Side-chain replacements in an antibody against a winged helix-turn-helix protein

The target is a winged helix-turn-helix domain-containing protein from Microbacterium.

Target sequence: MPVYAVPSLSPEVERAINVLGANAARLAVLGFIARHPGSLVSEIAEGTGLAVGTVKIHVSALTALEVLDPDPAVSVPYADRRGRHTRYTARVDALTAHYRDLGKLLGLTK

Starting antibody Fv, numbered sequentially along each chain: VH: QVQLVQSGAEVKKPGASVKVSCKASGYIFIIYLMQWVRQAPGQGLEWMGEIWPFDGETEYTENFKDRVTMTRDTSTSTVYMELSSLRSEDTAVYYCARLGQSDSNQLYFDVWGQGTLVTVSS VL: DIQMTQSPSSLSASVGDRVTITCGASENIRNSLNWYQQKPGKAPKLLIYGADNLEDGVPSRFSGSGSGTDFTLTISSLQPEDFATYYCQNYLKSTYTFGQGTKVEIK

This is the structural model for those sequences.
Amino acid sequence: MPVYAVPSLSPEVERAINVLGANAARLAVLGFIARHPGSLVSEIAEGTGLAVGTVKIHVSALTALEVLDPDPAVSVPYADRRGRHTRYTARVDALTAHYRDLGKLLGLTK
Amino acid sequence: QVQLVQSGAEVKKPGASVKVSCKASGYIFIIYLMQWVRQAPGQGLEWMGEIWPFDGETEYTENFKDRVTMTRDTSTSTVYMELSSLRSEDTAVYYCARLGQSDSNQLYFDVWGQGTLVTVSS
Amino acid sequence: DIQMTQSPSSLSASVGDRVTITCGASENIRNSLNWYQQKPGKAPKLLIYGADNLEDGVPSRFSGSGSGTDFTLTISSLQPEDFATYYCQNYLKSTYTFGQGTKVEIK
Repeated sequence: MPVYAVPSLSPEVERAINVLGANAARLAVLGFIARHPGSLVSEIAEGTGLAVGTVKIHVSALTALEVLDPDPAVSVPYADRRGRHTRYTARVDALTAHYRDLGKLLGLTK
Repeated sequence: QVQLVQSGAEVKKPGASVKVSCKASGYIFIIYLMQWVRQAPGQGLEWMGEIWPFDGETEYTENFKDRVTMTRDTSTSTVYMELSSLRSEDTAVYYCARLGQSDSNQLYFDVWGQGTLVTVSS
Repeated sequence: DIQMTQSPSSLSASVGDRVTITCGASENIRNSLNWYQQKPGKAPKLLIYGADNLEDGVPSRFSGSGSGTDFTLTISSLQPEDFATYYCQNYLKSTYTFGQGTKVEIK
């Protein structure tokens, strides 16, 4: 395997890659939620063909990256939800910003 | 540098409870589900259940659901497994393990704690 | 629950031998199978995921094959450090059942 230099990218571009480009399953999860606001983990898993465990990893990662809004909020503990399941909605403004940052890297937007 | 460090060995009497800790470092704690697996002396691996540190949601196997409680503390990046009503057959090494995933939807236990021996004897 | 049955339960082999371990699932699990290695006193270590994908850092002498209900772990040329117990694990439907284990001992 050839040895590659690690590029020095801005923090904004690195975060955009982590949201949009680092993981095919993550992008599939995000794309499904963007098209189906307020989706449950079970609905995302069914719609993407991904395992529930995979979906959980990526919705928690995307929430930590501030591109999903869980309902109820993360601050509401599971025990206090009384069987209600969390629904996830994508933050279109955050996604747009990340897309624009990648476009700037590629010379596609200003 | 991803690491899971468990609490030390425990000796318990039948009927007691034990609480084993698993402290995570080197990754974003709330993202990855944490597994608990036990191994009795000379025996194989038995999956007990999991906890999602994101919100504390748990799933337990039928064999353990009436006796096990898993919790987490996000401020210390620590998961706990408590097993109650201990019997001699609960003598085992208890492991925590992180649920990892591939880019394409494969799931596996990619990082394991060192194990905690729990001995239940009269 | 999906039951995983390994064969053999133990085997003896010499350094350089080709070793084959099998794992059978009680129902079709597609390729949802992992292989782990465990040395005495140590936690298990992932070797193979998704039936045939080699984990980073695992020697190429290890390989996995199979799908559906019948799976195989192969060690092409056994090395001294390969004496261990090997476990298969199902992960279909987010349940994680292990086989009983196969102990590989030096002859």

All structures and binding effects described here are predicted by computation, and none has been measured.

The first step makes heavy-chain Ile31Ser, Leu33Trp and Leu99Phe in the starting design. Ile31 lies against target Ile57 and Ala61 and hydrogen-bonds through its backbone to Ser60. Leu33 rests on target Lys56, and Leu99 grazes Gly53 and Ile57. Predicted affinity decreases sharply, and no reliable binding geometry emerges. Two aromatic rings may crowd the target helix while serine gives up nonpolar contact. The starting design remains the parent, the best design so far, on which each step builds.

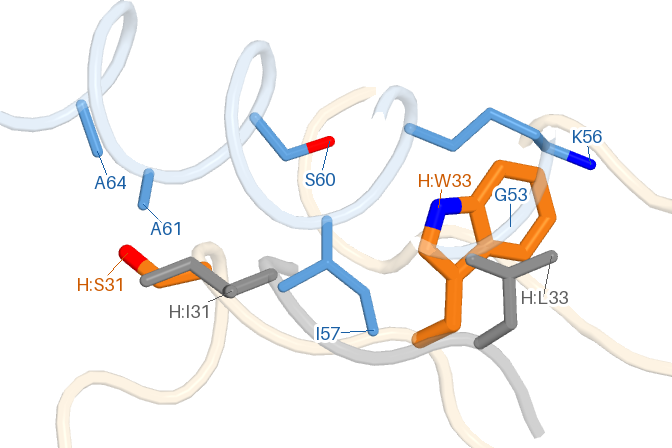
Heavy-chain Leu33Trp and Ile31Ser near target Lys56, Ile57, Ser60 and Ala61, with old side chains gray, new ones orange and target residues blue. Throughout, dashed lines are the polar contacts of just the one model drawn; the text counts only contacts that most of the models share.

Step 2 combines heavy-chain Ile31Phe, Asp103Pro and Asn105Tyr. Ile31 has the contacts just described, and Asp103 hydrogen-bonds to target Asn23. Asn105 touches target Leu50 and hydrogen-bonds to Thr54 and the Ala51 backbone. The modelled interface deteriorates severely, leaving the antibody's placement uncertain. Proline cannot reproduce aspartate's side-chain bond, and the aromatic rings may be too bulky.

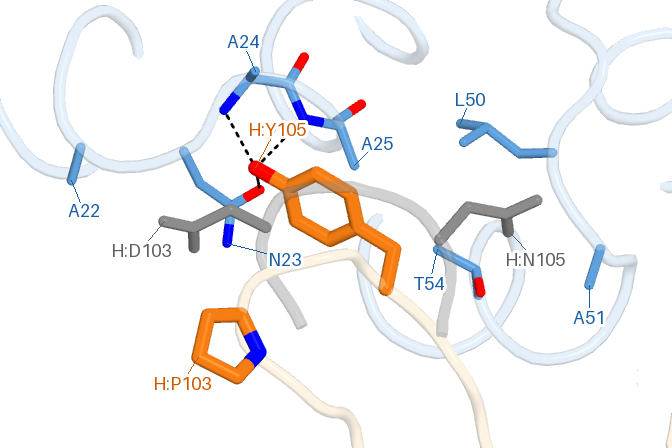
Heavy-chain Asn105Tyr and Asp103Pro near target Asn23, Leu50, Ala51 and Thr54.

Step 3 introduces heavy-chain Phe54Leu and Gln101Val with light-chain Arg30Tyr. Phe54 covers target Ser60, Thr63, Val74 and Tyr88. Gln101 meets target Ile57 and hydrogen-bonds to His58, while Arg30 has no lasting contact. Predicted affinity increases, and this variant becomes the parent. Leu54 keeps target Thr63 and Val74, Val101 keeps Ile57, and Tyr30 stays clear. Heavy-chain Trp52 now reaches target Val41, and the backbone bond to Ser60 passes from heavy-chain Ile31 to Ile30. Compact aliphatic side chains may let the loops settle better, although no replacement can be credited alone.

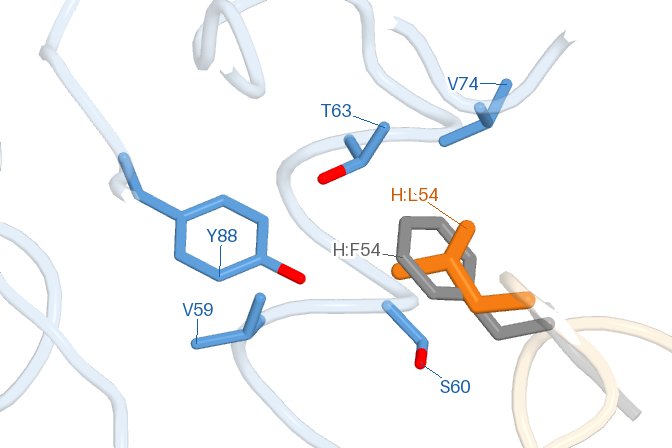
Heavy-chain Phe54Leu among target Ser60, Thr63, Val74 and Tyr88.

Heavy-chain Ile30Thr, Trp52Asp and Gln106Asp make up step 4. Ile30 supplies the backbone bond to target Ser60, and Gln106 has no persistent contact. Trp52 nestles among target Val41, Lys56, Val59 and Tyr88 and hydrogen-bonds to Ser60. A large decrease in predicted affinity follows, with no dependable model of the complex. The likeliest cause is the small, charged aspartate taking the place of a broad ring in largely nonpolar surroundings.

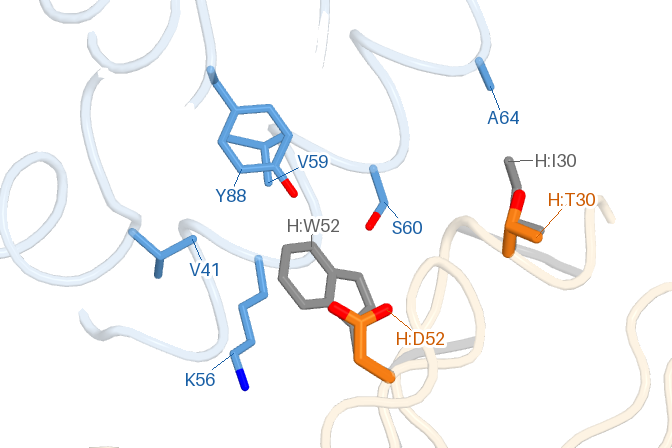
Heavy-chain Trp52Asp and Ile30Thr near target Val41, Lys56, Val59, Ser60 and Tyr88.

Step 5 pairs heavy-chain Trp52Val with Gly56Met and Glu57Ile. Beside the site Trp52 fills, Gly56 brushes target Tyr78, while Glu57 leans on that ring and forms a salt bridge with target Lys56. The modelled interface deteriorates greatly, and its arrangement is unresolved. Valine is nonpolar but probably too small to stand in for tryptophan, and isoleucine cannot pair with a charge.

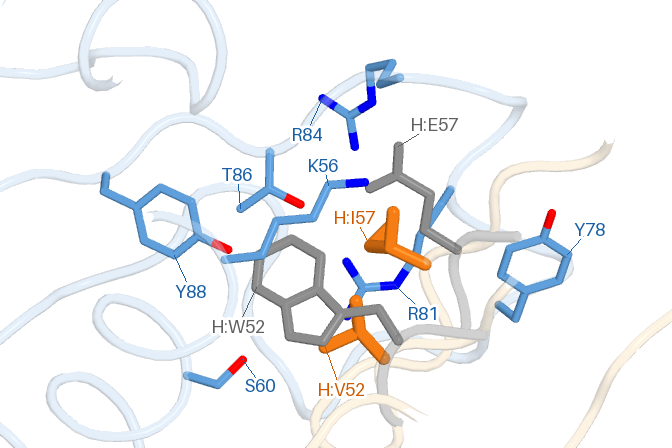
Heavy-chain Trp52Val and Glu57Ile near target Lys56, Ser60, Tyr78 and Tyr88.

In step 6 the replacements are heavy-chain Leu33Tyr, Gly56Ser and Leu107Ile. The old residues touch target Lys56, Tyr78 (faintly) and Gly53, respectively. Predicted affinity decreases steeply, without a trustworthy bound structure. As in step 1, an aromatic ring at heavy-chain position 33 may lack room, though isoleucine's earlier branch point could also fit poorly against the helix.

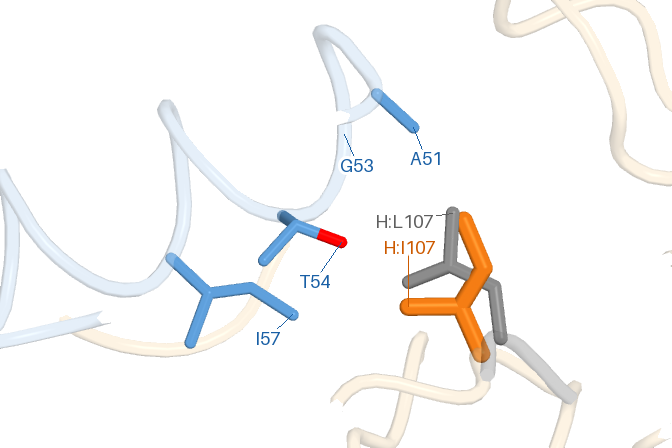
Heavy-chain Leu107Ile beside target Ala51, Gly53, Thr54 and Ile57.

Step 7 makes heavy-chain Asp55Met, Gly56Ala and Leu99Asn. Asp55 forms a salt bridge with target Arg81, Gly56 skims Tyr78, and Leu99 rests on Ile57. Predicted affinity is essentially unchanged, so the parent stays. Met55 contacts target Val74 and Thr86 and makes a backbone hydrogen bond to Arg81. Ala56 meets target Tyr78, while Asn99 scarcely reaches Ile57. Heavy-chain Glu50 takes over from Glu57 as the partner of target Lys56. The gains and losses plausibly cancel.

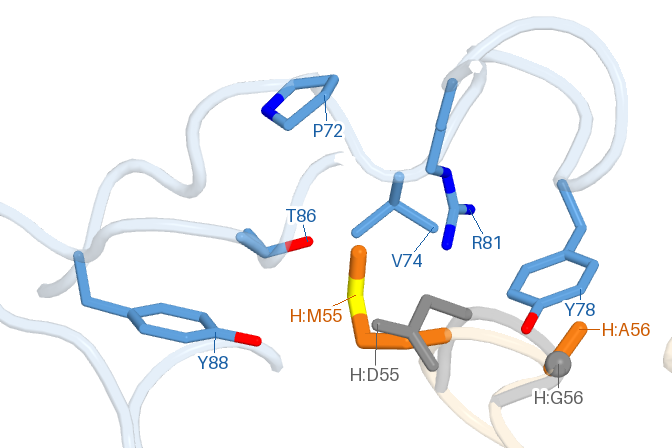
Heavy-chain Asp55Met and Gly56Ala near target Val74, Tyr78, Arg81 and Thr86.

Step 8 brings together heavy-chain Gly56Leu and Val101Leu and light-chain Ser94Lys. Gly56 is marginally in contact with target Tyr78, Val101 sits on Ile57, and Ser94 hydrogen-bonds to the Gly53 backbone. The modelled interface holds about level, and the parent is retained. Leu56 lies against target Tyr78, Leu101 spans Thr54, Ile57 and His58, and Lys94 only grazes Val52. The added packing may be offset by losing the serine's bond and the contact of heavy-chain Glu57 with target Tyr78.

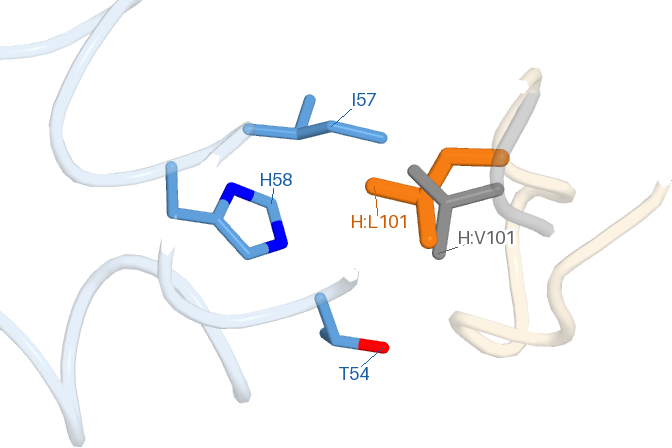
Heavy-chain Val101Leu beside target Thr54, Ile57 and His58.

Step 9 joins heavy-chain Trp52Tyr to light-chain Leu92Trp and Lys93Leu. Of the old residues, only Trp52 holds steady contacts, centred on target Lys56 and Val59. Predicted affinity decreases markedly, and the antibody finds no convincing position. Aromatic character alone may be insufficient at heavy-chain position 52, although the light-chain replacements could also disturb their loop.

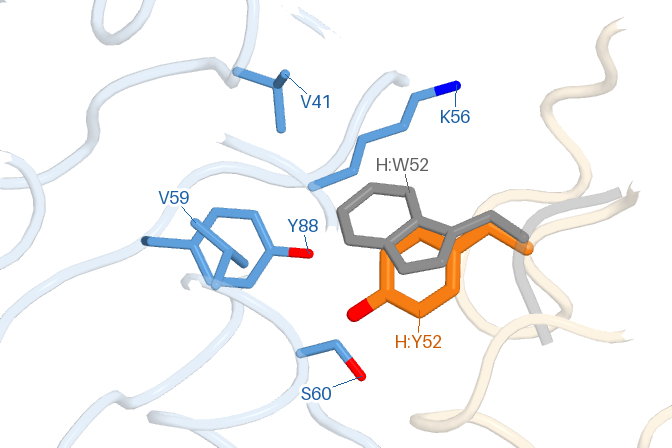
Heavy-chain Trp52Tyr among target Val41, Lys56, Val59, Ser60 and Tyr88.

Heavy-chain Leu99Tyr and Gly100Ala accompany light-chain Ser94Thr in step 10. Leu99 contacts target Ile57, Gly100 brushes it, and Ser94 bonds to the target Gly53 backbone. The modelled interface deteriorates. Tyr99 only skims target Gly53 and Ile57, Ala100 remains peripheral, and Thr94 loses the hydrogen bond. A new salt bridge from heavy-chain Glu50 to target Lys56 apparently fails to make up for these losses.

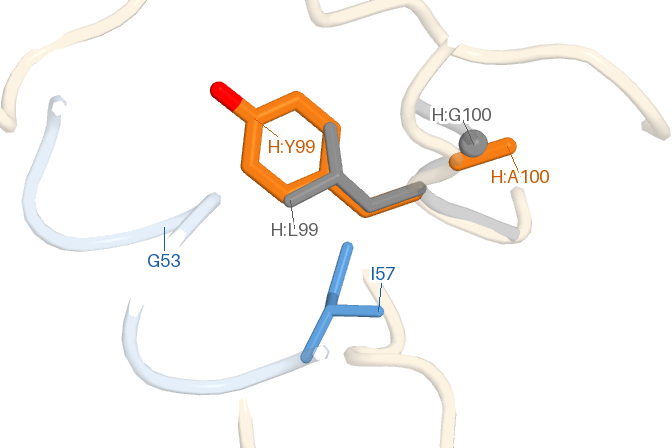
Heavy-chain Leu99Tyr and Gly100Ala near target Gly53 and Ile57.

Step 11 makes heavy-chain Tyr32Trp, Trp52Tyr and Leu54His. Tyr32 rests on target Ile57, Trp52 stretches from Val41 to Tyr88, and Leu54 touches Thr63 and Val74. Predicted affinity decreases by a wide margin. Trp32 keeps its contact, and His54 adds a hydrogen bond to target Tyr88. Tyr52 touches target Ser60 and bonds to the Lys56 backbone but misses Val41, Val59 and Tyr88, and heavy-chain Asp55 loses its salt bridge. New hydrogen bonds seem a poor exchange for tryptophan's nonpolar reach.

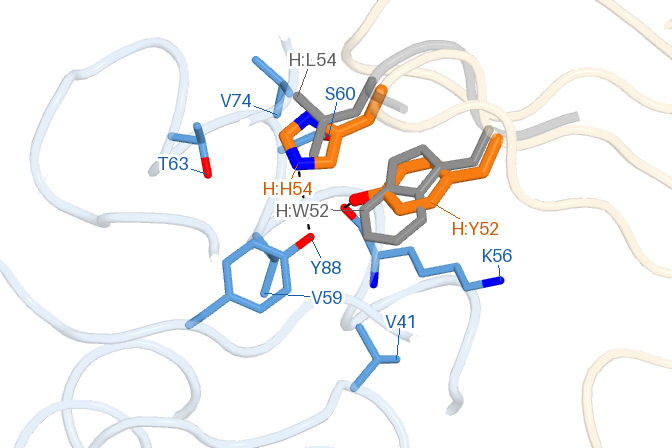
Heavy-chain Trp52Tyr and Leu54His near target Lys56, Val59, Ser60, Thr63, Val74 and Tyr88.

Step 12 combines heavy-chain Trp52Tyr with Leu99Gln and Val101Gln. Trp52 occupies its site by target Val59, while Leu99 and Val101 both lie against Ile57. The modelled interface deteriorates drastically, and no binding mode is credible. Polar amides may suit target Ile57 less well, but the smaller ring, shared with steps 9 and 11, is the stronger suspect.

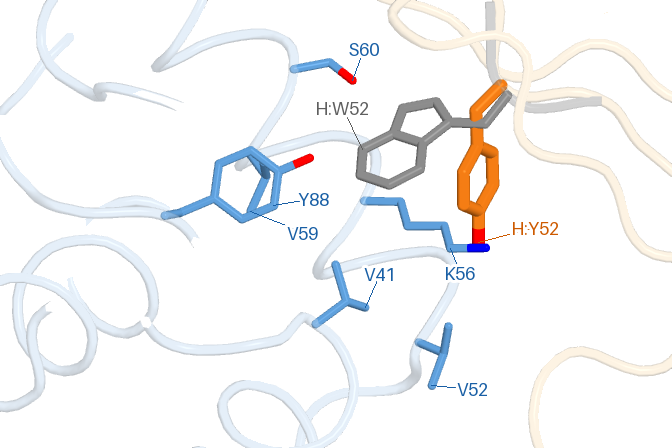
Heavy-chain Trp52Tyr, overlaid on the parent's pose, near target Val41, Lys56, Val59 and Tyr88.

Step 13 introduces heavy-chain Met34Ile and Pro53Thr with light-chain Tyr91Ala. None of the old residues touches the target consistently. Predicted affinity increases, making this the new parent. The new residues also stay off the target, and the only added contact is between heavy-chain Leu54 and target Ser60. A change in how the loops are supported is possible, but the contacts do little to explain the gain.

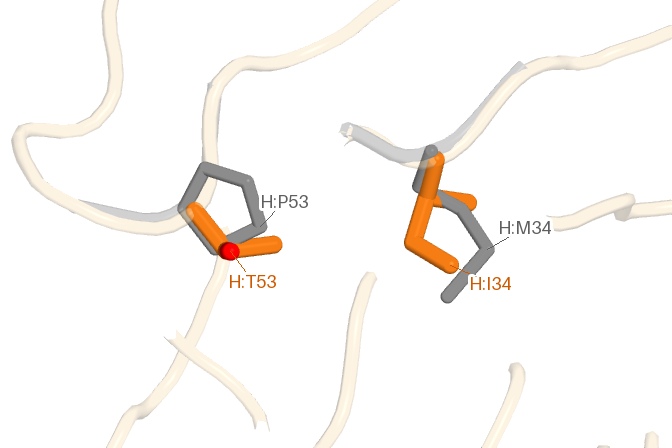
Heavy-chain Met34Ile and Pro53Thr, with no target residue close enough to draw.

In step 14, heavy-chain Ile30Thr and Gly100Ser join light-chain Thr95Pro. Ile30 bonds through its backbone to target Ser60, Gly100 grazes Ile57, and Thr95 has no stable contact. The modelled interface improves, and all three replacements pass into the parent. Each position keeps its earlier role, while heavy-chain Leu54 loses target Ser60, so the contacts offer no explanation. Proline and serine may stiffen their loops. The acceptance of Thr30 also suggests it was not the main problem in step 4.

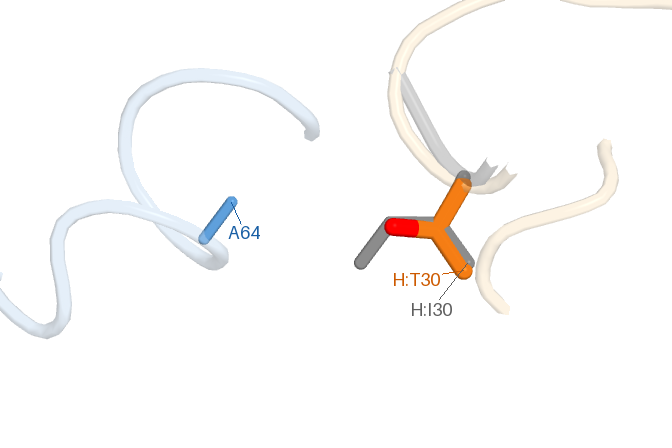
Heavy-chain Ile30Thr beside target Ala64.

Step 15 makes heavy-chain Tyr32Gln, Asn105Gly and Leu107Arg. Tyr32 contacts target Ile57, Asn105 lies against Leu50 and Thr54, and Leu107 covers Gly53. Predicted affinity decreases. Arg107 touches target Ala51 and Gly53, and both it and the Gly105 backbone hydrogen-bond to Thr54. However, Gln32 leaves the target, Gly105 gives up Leu50, and heavy-chain Thr30 loses its bond to Ser60. These losses probably outweigh the new polar contacts.

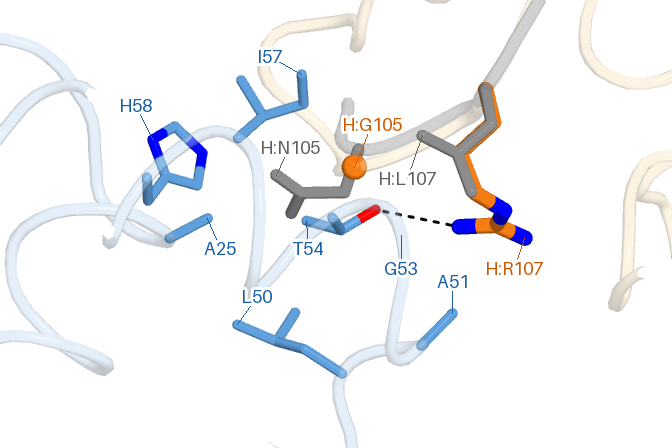
Heavy-chain Leu107Arg and Asn105Gly near target Leu50, Ala51, Gly53 and Thr54.

Step 16 consists of heavy-chain Leu33Pro and Thr53Pro and light-chain Ala91Ser. Only Leu33 has a steady partner, target Lys56. The modelled interface deteriorates. Pro33 touches target Lys56 and Ile57, while Pro53 and Ser91 stay clear. Heavy-chain Asp55 and Glu57 lose their salt bridges, although Glu50 picks up target Lys56. The prolines may shift the loop carrying Asp55 and Glu57, and the step also undoes part of step 13.

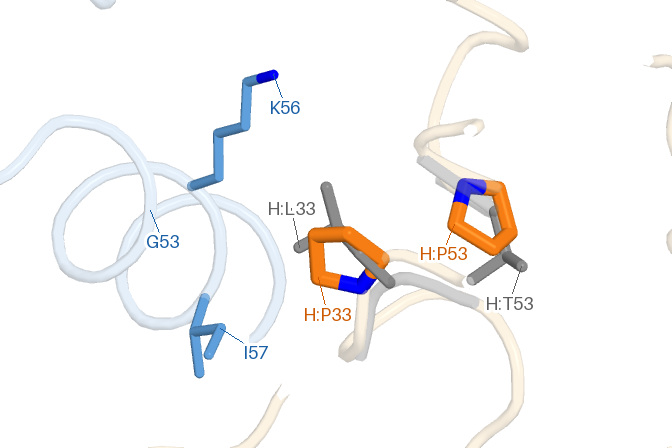
Heavy-chain Leu33Pro and Thr53Pro with target Gly53, Lys56 and Ile57.

Step 17 makes heavy-chain Tyr32Met, Thr58Met and Ser100Thr. Tyr32 rests on target Ile57, which Ser100 brushes, and Thr58 grazes target Tyr78. Predicted affinity stays about the same, leaving the parent in place. Met32 keeps target Ile57, Thr100 remains marginal, and Met58 has no lasting contact. Hydrogen bonds to target Ser60 give way to packing. Methionine's nonpolar side chain appears able to do the job of the tyrosine ring.

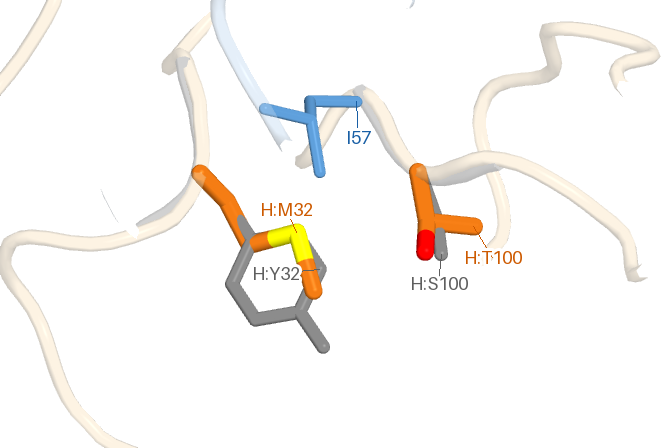
Heavy-chain Tyr32Met and Ser100Thr beside target Ile57.

The best design comes from step 14, with a confidently modelled interface and a predicted affinity far above that of the start. It carries heavy-chain Ile30Thr, Met34Ile, Pro53Thr, Phe54Leu, Gly100Ser and Gln101Val, and light-chain Arg30Tyr, Tyr91Ala and Thr95Pro.

Final sequence: VH: QVQLVQSGAEVKKPGASVKVSCKASGYIFTIYLIQWVRQAPGQGLEWMGEIWTLDGETEYTENFKDRVTMTRDTSTSTVYMELSSLRSEDTAVYYCARLSVSDSNQLYFDVWGQGTLVTVSS VL: DIQMTQSPSSLSASVGDRVTITCGASENIYNSLNWYQQKPGKAPKLLIYGADNLEDGVPSRFSGSGSGTDFTLTISSLQPEDFATYYCQNALKSPYTFGQGTKVEIK

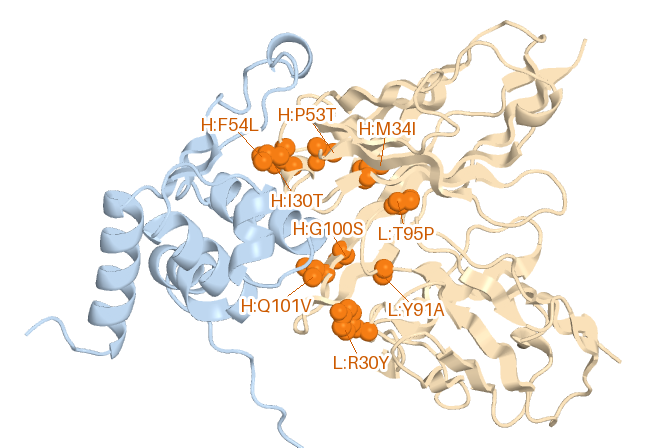
The final complex, with the target pale blue, the antibody pale orange and side chains that differ from the start as orange spheres.

The predictions favor a heavy chain that grips the target helix running from Gly53 to Ala64. Heavy-chain Trp52 appears central, covering target Val41, Lys56, Val59 and Tyr88 while hydrogen-bonding to Ser60. Every variant with aspartate, valine or tyrosine there fares far worse, though always alongside other replacements. Around it, the models favor aliphatic heavy-chain residues: Ile31 against target Ala61, Leu33 against Lys56, Leu54 against Thr63 and Val74, and Leu107 over Gly53. Target Ile57 is best served by nonpolar surfaces, here heavy-chain Tyr32, Leu99 and Val101.

At the margins, heavy-chain Asn105 meets target Leu50 and Thr54, and heavy-chain Asp55 and Glu57 pair with target Arg81 and Lys56, although other contacts can compensate for those salt bridges. The predictions argue against shrinking heavy-chain Trp52, putting aromatic rings at heavy-chain positions 33 and 99, or trading nonpolar packing for extra hydrogen bonds. They also favor exploring loop residues that lie off the target, where replacements can increase predicted affinity with little visible change in contacts.